# Substitutions in a nanobody against ClpS

ClpS is a bacterial adaptor protein that delivers substrates to the ATP-dependent Clp protease. The site considered here combines a largely polar loop with helices that present aromatic, aliphatic and hydrogen-bonding side chains.

Target sequence: MGIGFEVEVEKDVQTYIPAKVVVYNDDWHTFEEVIYQIMKAIKCDLETAQNLTWEIHTKGKAVVYEGDFEEALKVANILEEIDLSVEIIL

Starting nanobody (VHH) sequence: QWQLVESGGGLVQAGGSLRLSCTASGFTLRNLVIGWYRQTAGNEREWVAFILIFGHTQYADSVKGRFTISRDNAKNTVYLQMNSLKPEDTAVYYCAATKKLSTAGYHWGQGTPVTVSS

Predicted starting complex, target first:
């Protein structure tokens, strides 16, 4: 008759995995749609969203978020709600 | 009929100023991205200055501080004030308007030539 001890493994080792969220240009979306979705995804002001959208237009892509991988996943999911082409780069 | 008509081009001496106008007929410029490209002989069109749907302006590095874009919604017109002109600014200037993120959706004017003499 014996009692085992449970060992709890900590899972906070992955708190900081740097990631970038990239949005690519396409032939489908309007400026207005992309501006509003970027504001929703990264919670930025109108000026920032307009600058990022202009960069996507002129350079074909832009890094719209750089930070923790878990937050980058949330940002990417929101951008993909309107079928934007999104890439996460680690 | 949907048209963008540029005006205000011409011959000007270096250091001078010109004001270009772009007037839309058949559609409203409200809620469009609109602005200016220019083209020199043998080269592709390059963007110069744009005003975005919420009023934010964008300028190419080569014209910052010298050119100013503005919009007059009552006249359905966009202006390009060009100051401190250089011979390198010699080009045909085109008005362009779009809703879409890609250049495939651009409406183009016919262009207005600008010549800056030294």
């Amino acid at each position: 008759m014996g009692i085992g001890f449970e060992v709890e493994v900590e899972k906070d080792v992955q708190t900081y995995i740097p990631a970038k969220v990239v949005v690519y240009n396409d032939d489908w979306h309007t400026f207005e749609e992309v501006i509003y979705q970027i504001m929703k995804a990264i919670k930025c002001d109108l000026e920032t969203a307009q600058n990022l959208t202009w960069e996507i237009h002129t350079k074909g892509k832009a890094v719209v978020y750089e930070g923790d991988f878990e937050e980058a996943l949330k940002v990417a999911n929101i951008l993909e709600e309107i079928d934007l082409s999104v890439e996460i780069i680690l | 009929q949907w048209q963008l008509v540029e005006s205000g081009g011409g011959l000007v001496q270096a250091g001078g100023s010109l004001r270009l106008s772009c007037t839309a007929s058949g559609f409203t410029l409200r809620n469009l991205v609109i602005g200016w490209y220019r083209q020199t002989a043998g080269n592709e069109r390059e963007w110069v200055a744009f005003i975005l749907i919420f009023g934010h302006t964008q300028y190419a590095d080569s014209v910052k501080g010298r050119f100013t874009i503005s919009r007059d919604n009552a006249k359905n017109t966009v202006y390009l004030q060009m100051n401190s002109l250089k011979p390198e600014d010699t080009a045909v200037y085109y008005c362009a308007a779009t809703k879409k993120l890609s250049t495939a959706g651009y409406h183009w004017g016919q262009g207005t030539p600008v010549t800056v003499s030294s």

Residues are numbered sequentially along each chain, without an antibody numbering scheme. The binder's CDR3 meets the target loop from N25 to T30 and the nearby F31 and H57, while CDR2 lies across the helices around target I35, Q50 and W54. All structures and binding outcomes here are computational estimates, and none has been measured. Each trial makes one substitution in the reference, the best design up to that point, and is judged against it.

## Trial 1: L101M

Binder L101, in CDR3, rests against target N25 and F31, and its backbone hydrogen-bonds to H29 and H57. Should the binder carry L101M, its affinity for the target is predicted to rise sharply.

Methionine keeps those backbone bonds, adds one to N25, and touches target H29, F31, V34, T53, I56 and H57. Its longer, unbranched side chain probably reaches into a largely hydrophobic pocket that leucine fills poorly. Elsewhere, binder K100 gains contact with target W28, and binder I53 loses contact with target F31. This variant becomes the reference.

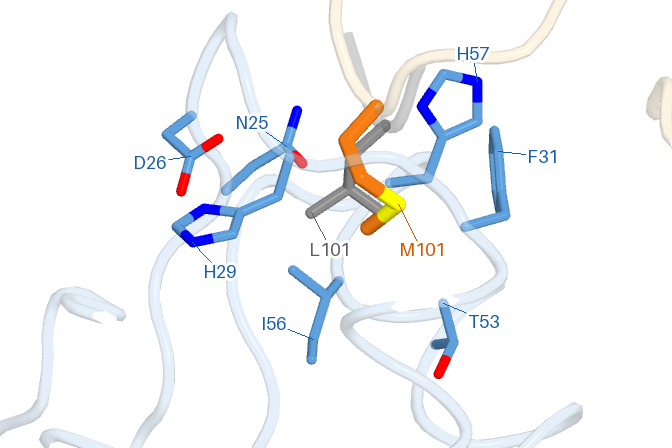
L101M among target N25, H29, F31, T53, I56 and H57, with the old side chain gray, the new one orange and target residues blue. Here and below, any dashes link polar atoms that lie close in one sampled model; the description keeps to bonds found in a majority of the models.

## Trial 2: Y106D

Binder Y106, also in CDR3, lies against target H57 and hydrogen-bonds to it. Predicted affinity for the Y106D variant goes down steeply.

Aspartate makes no lasting contact with the target. Binder S102 also loses its hydrogen bond to target D27, and binder I53 parts from target I35. A short, negatively charged side chain may unsettle the way CDR3 sits on this partly acidic site. The reference keeps Y106.

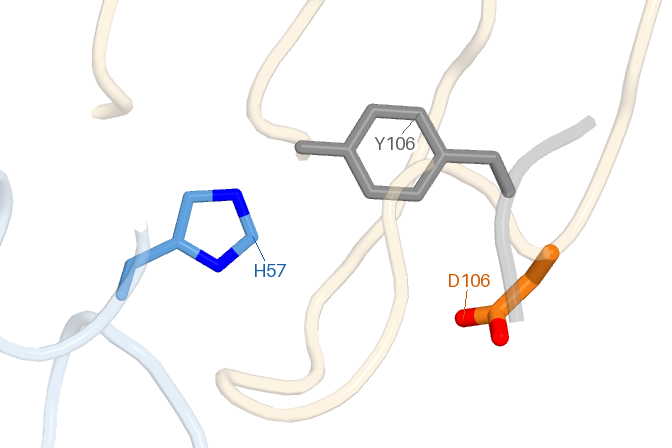
Y106D beside target H57.

## Trial 3: H56N

Binder H56, in CDR2, touches target E47, Q50 and N51 and hydrogen-bonds to N51. If H56N is engineered into this binder, the target is expected to find it a tighter partner.

Asparagine retains the bond to N51, adds one to E47, and bonds through its backbone to Q50. The backbone of binder F54 also bonds to Q50, although binder K99 loses contact with target T30. The compact amide, both a donor and an acceptor, seems to match this polar helix face better than a ring does. N56 joins M101 in the reference.

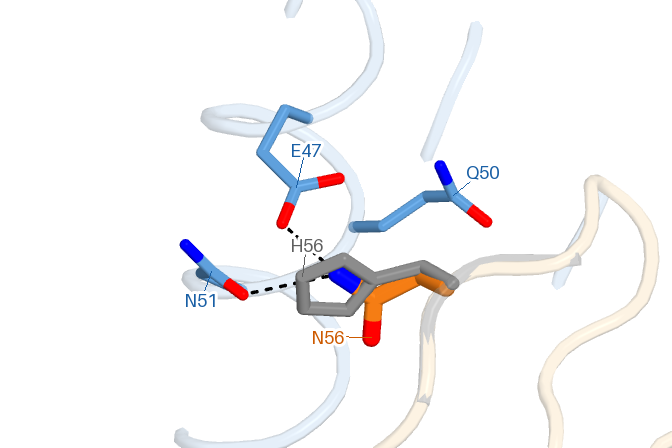
H56N with target E47, Q50 and N51.

## Trial 4: Y106I

Isoleucine replaces binder Y106, removing the aromatic side chain that touches and hydrogen-bonds to target H57. Should the binder carry Y106I, its predicted affinity will hold roughly steady.

Like aspartate, isoleucine has no persistent contact with the target, but here the other interactions survive. This suggests that losing the tyrosine's bond to H57 need not be costly in itself. With no clear gain, Y106 stays.

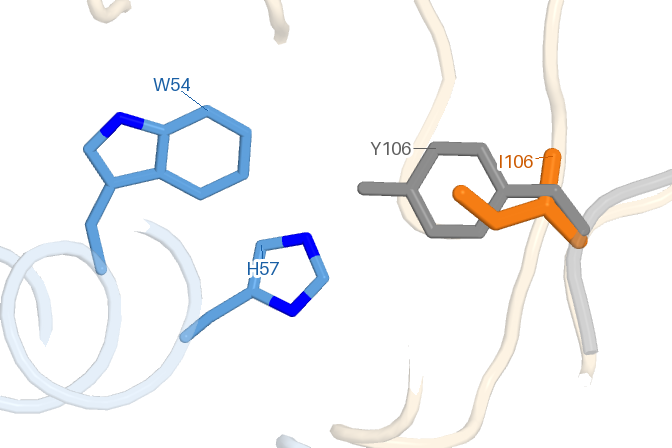
Y106I near target W54 and H57.

## Trial 5: F50W

Binder F50, in CDR2, sits against the indole ring of target W54. Predicted affinity for the F50W variant goes down markedly.

Tryptophan still touches W54, and binder K99 regains contact with target T30. However, framework residue W47 of the binder loses target T58, and binder N56 loses its bond to target E47. The larger ring probably crowds the interface and displaces its neighbours. F50 is retained.

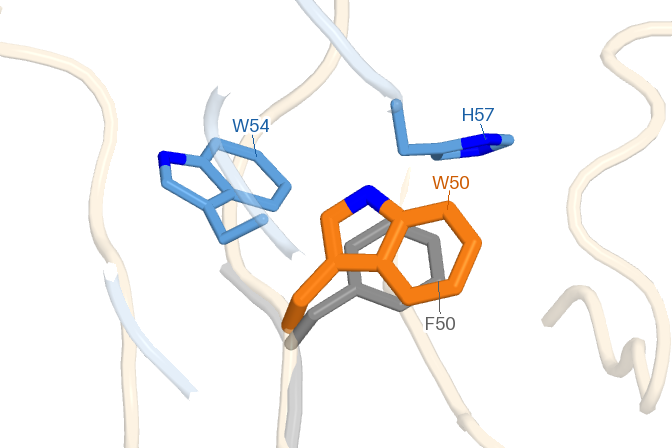
F50W with target W54 and H57.

## Trial 6: M101L

Binder M101 contacts target N25, H29, F31, V34, T53, I56 and H57 in the reference, which now includes N56. If leucine is restored by M101L, the target is expected to find the binder a looser partner.

The backbone hydrogen bonds persist, but leucine nestles only against N25, V34 and I56. A new contact between binder T103 and target H57 apparently cannot make up for the less completely filled pocket. The reference keeps M101.

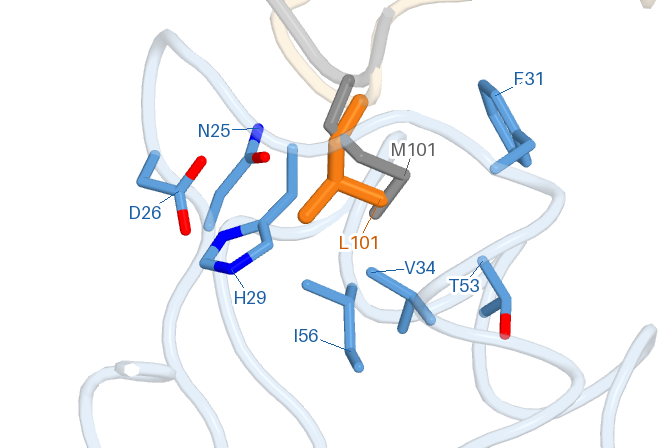
M101L among target N25, H29, F31, V34, T53 and I56.

## Trial 7: A104G

Binder A104 lies in CDR3 and has no sustained contact with the target. Should the binder carry A104G, its affinity is predicted to rise.

Glycine makes no such contact either, so the contacts do not explain the result. One possibility is that glycine, which allows backbone angles unfavorable to alanine, lets the loop adopt its bound shape with less strain. G104 is carried forward with N56 and M101.

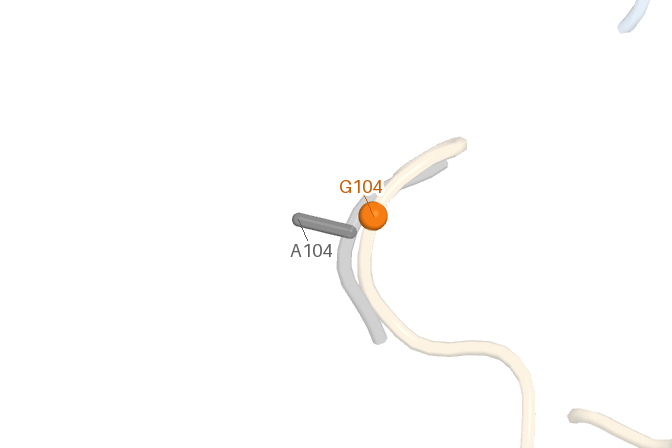
A104G in the binder, with no target residue near enough to be drawn.

## Trial 8: M101Q

Glutamine offers a similar length but a polar tip in place of binder M101, which touches target H29, F31, V34, T53, I56 and H57. Predicted affinity for the M101Q variant goes down.

Glutamine preserves the backbone bonds and lies against N25 and I56, but the rest of methionine's packing disappears. An unbranched chain therefore seems insufficient: the pocket probably prefers a nonpolar thioether to an amide that is costly to remove from water. M101 stays.

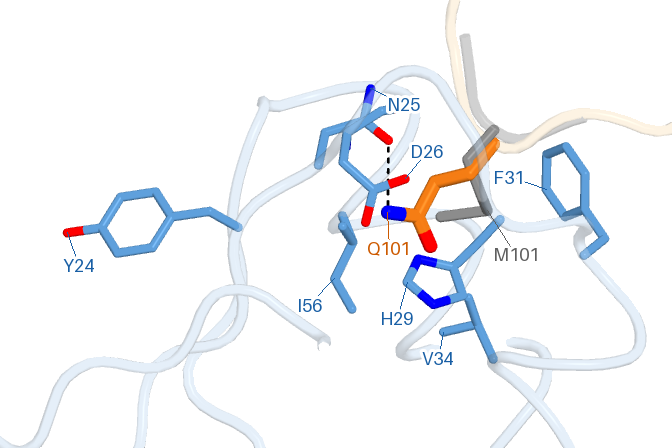
M101Q among target N25, D26, H29, F31, V34 and I56.

## Trial 9: K100R

Binder K100, in CDR3, only grazes target H57 and the stretch from D27 to F31. If K100R is engineered into this binder, the target is predicted to find it an essentially unchanged partner.

Arginine hydrogen-bonds to the backbone of target W28 and rests against T30. These gains may be offset by the cost of ordering and desolvating a long, charged side chain. The reference keeps K100.

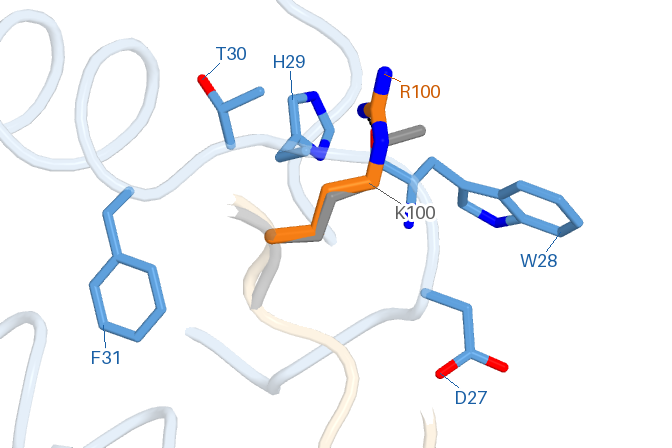
K100R alongside target D27, W28, H29, T30 and F31.

## Trial 10: M101L

Leucine again replaces binder M101, this time with G104 in the loop, where methionine still contacts target H29, F31, V34, T53, I56 and H57. Should this binder carry M101L, its computed affinity will fall sharply.

Leucine keeps the backbone bonds and touches N25, H29, V34 and I56, but lacks the close fit against F31, T53 and H57. The same packing is missing in trial 6, which supports the inference that methionine's reach matters. M101 is retained.

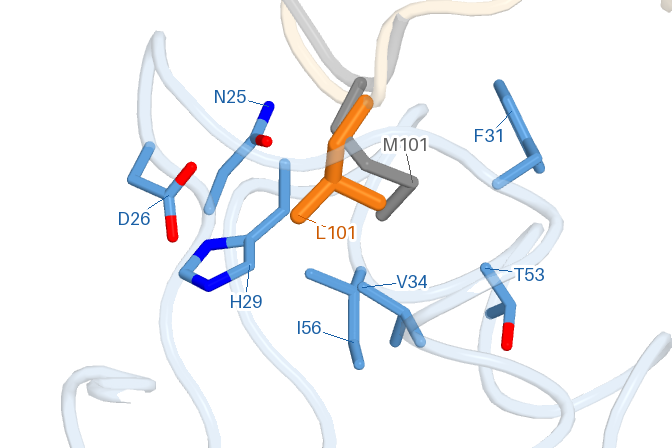
M101L with target N25, D26, H29, F31, V34, T53 and I56.

## Trial 11: N56H

Binder N56 hydrogen-bonds to target E47 and N51 and, through its backbone, to Q50. Predicted affinity for the N56H variant goes down.

Histidine touches the same residues but bonds only to N51. The result mirrors trial 3 and suggests that this helix rewards hydrogen bonding more than simple contact. N56 remains in the reference.

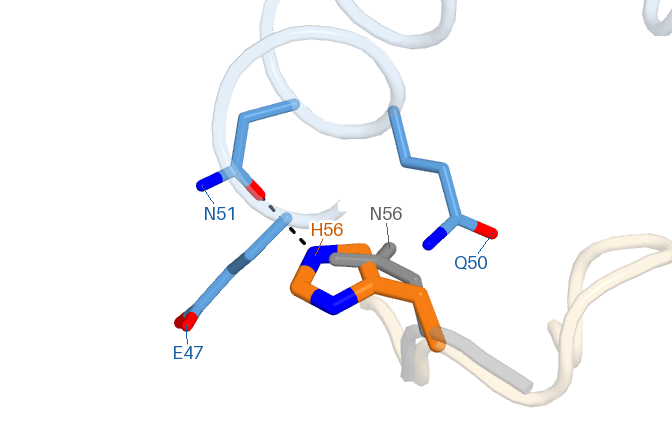
N56H facing target E47, Q50 and N51.

## Trial 12: Y106L

Leucine takes the place of binder Y106, the ring that leans on target H57 and hydrogen-bonds to it. If Y106L is engineered into this binder, the target is expected to find it a much looser partner.

Leucine forms no stable contact with the target. Neither does its isomer isoleucine, which is tolerated, so the contacts do not account for the difference. Their different branching might affect the shape of CDR3. The reference keeps Y106.

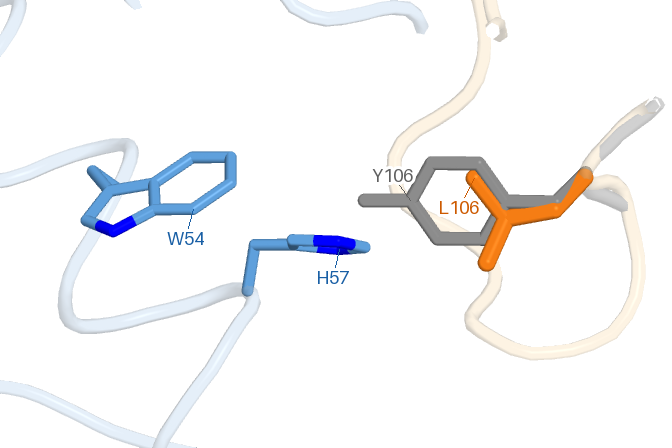
Y106L near target W54 and H57.

## Trial 13: F50P

Proline replaces binder F50, whose phenyl ring meets target W54. Should the binder carry F50P, its affinity is predicted to fall.

Proline still touches W54, as binder V33 now does, and binder T98 reaches target F31. These contacts probably cannot replace a broad aromatic surface, and proline may also distort the local backbone. F50 stays.

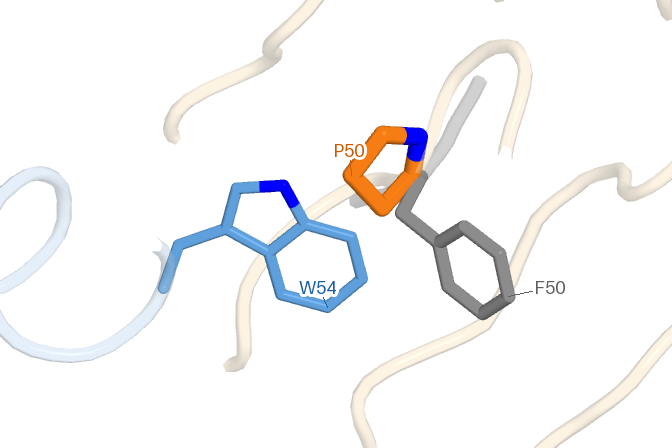
F50P beside target W54.

## Trial 14: N56Y

Tyrosine replaces binder N56 and its hydrogen-bonding amide, which sits among target E47, Q50 and N51. Predicted affinity for the N56Y variant goes down steeply.

Tyrosine lies against E47 and Q50 but makes none of asparagine's hydrogen bonds. Binder W47 loses target T58, while binder T98 and K99 gain target F31 and T30, respectively. As with histidine, a ring seems poorly shaped for this polar patch. N56 is retained.

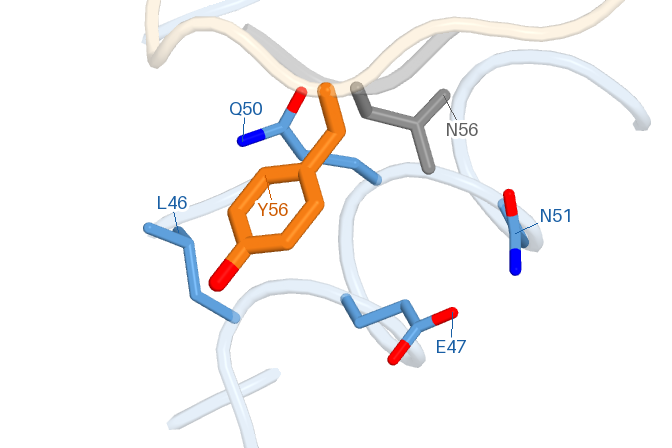
N56Y with target L46, E47, Q50 and N51.

## Trial 15: K100L

Leucine removes the positive charge of binder K100, which makes only glancing contact with the target loop, F31 and H57. If K100L is engineered into this binder, the target is expected to find it much the same partner.

Leucine rests against target T30. Since lysine, arginine and leucine fare alike, this side chain probably contributes little, whether charged or not. The reference keeps K100.

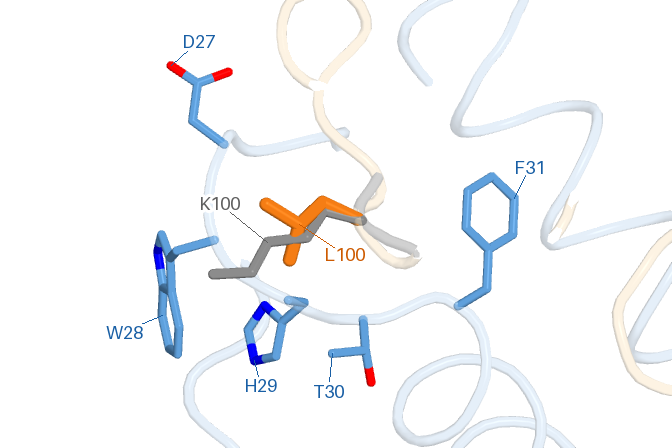
K100L alongside target D27, W28, H29, T30 and F31.

## Trial 16: F50V

Valine puts a small, branched side chain where binder F50 contacts target W54. Should the binder carry F50V, its modelled affinity will fall.

Valine and binder V33 both touch W54, and new hydrogen bonds link binder G55 to target Q50 and binder N56 to the backbone of target E47. However, binder W47 loses target T58, binder Q58 loses target W54, and binder S102 loses its bond to target D27. The interface appears to shift around the missing ring without compensating for it. F50 stays.

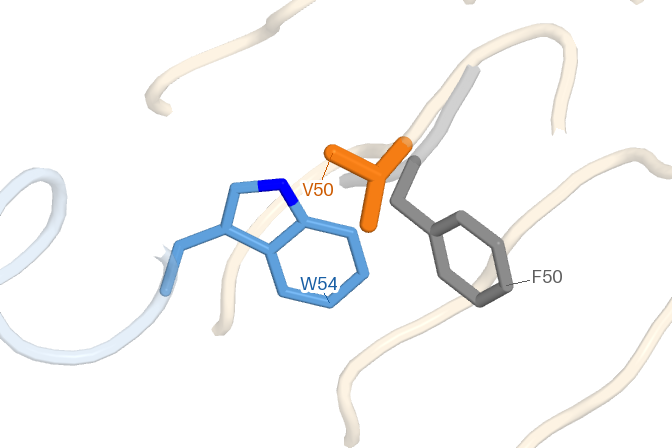
F50V beside target W54.

## The design carrying H56N, L101M and A104G

The best design in the series is the reference established in trial 7. Its predicted binding is far better than that of the starting nanobody, and its interface is modelled with confidence.

Final sequence: QWQLVESGGGLVQAGGSLRLSCTASGFTLRNLVIGWYRQTAGNEREWVAFILIFGNTQYADSVKGRFTISRDNAKNTVYLQMNSLKPEDTAVYYCAATKKMSTGGYHWGQGTPVTVSS

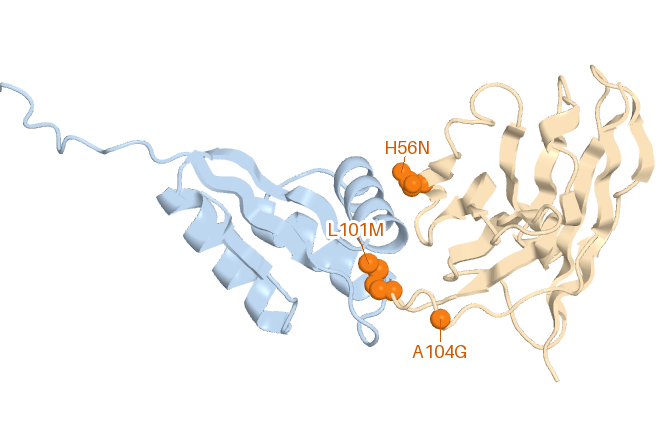
The whole final complex, with the target pale blue, the binder pale orange and the H56N, L101M and A104G positions as orange spheres.

## What ClpS wants from a binder

The predictions favor a long, flexible, nonpolar side chain at binder position 101. Methionine fills the pocket around target F31, V34, T53 and I56, while backbone hydrogen bonds from positions 99 and 101 hold CDR3 in place. Branched leucine and polar glutamine both do worse.

In CDR2, they favor asparagine at position 56, bonding to target E47, Q50 and N51, over the rings of histidine and tyrosine. At position 50 they favor phenylalanine against target W54 over bulkier tryptophan or smaller valine and proline. Binder V33, W47, L52, I53 and F54 supply further hydrophobic contact, and Q58 and S102 add hydrogen bonds, although these positions are untested.

Elsewhere in CDR3, the predictions prefer glycine to alanine at 104 and accept lysine, arginine or leucine at 100. At 106 they support keeping tyrosine against target H57: isoleucine is tolerated, but aspartate and leucine are best avoided.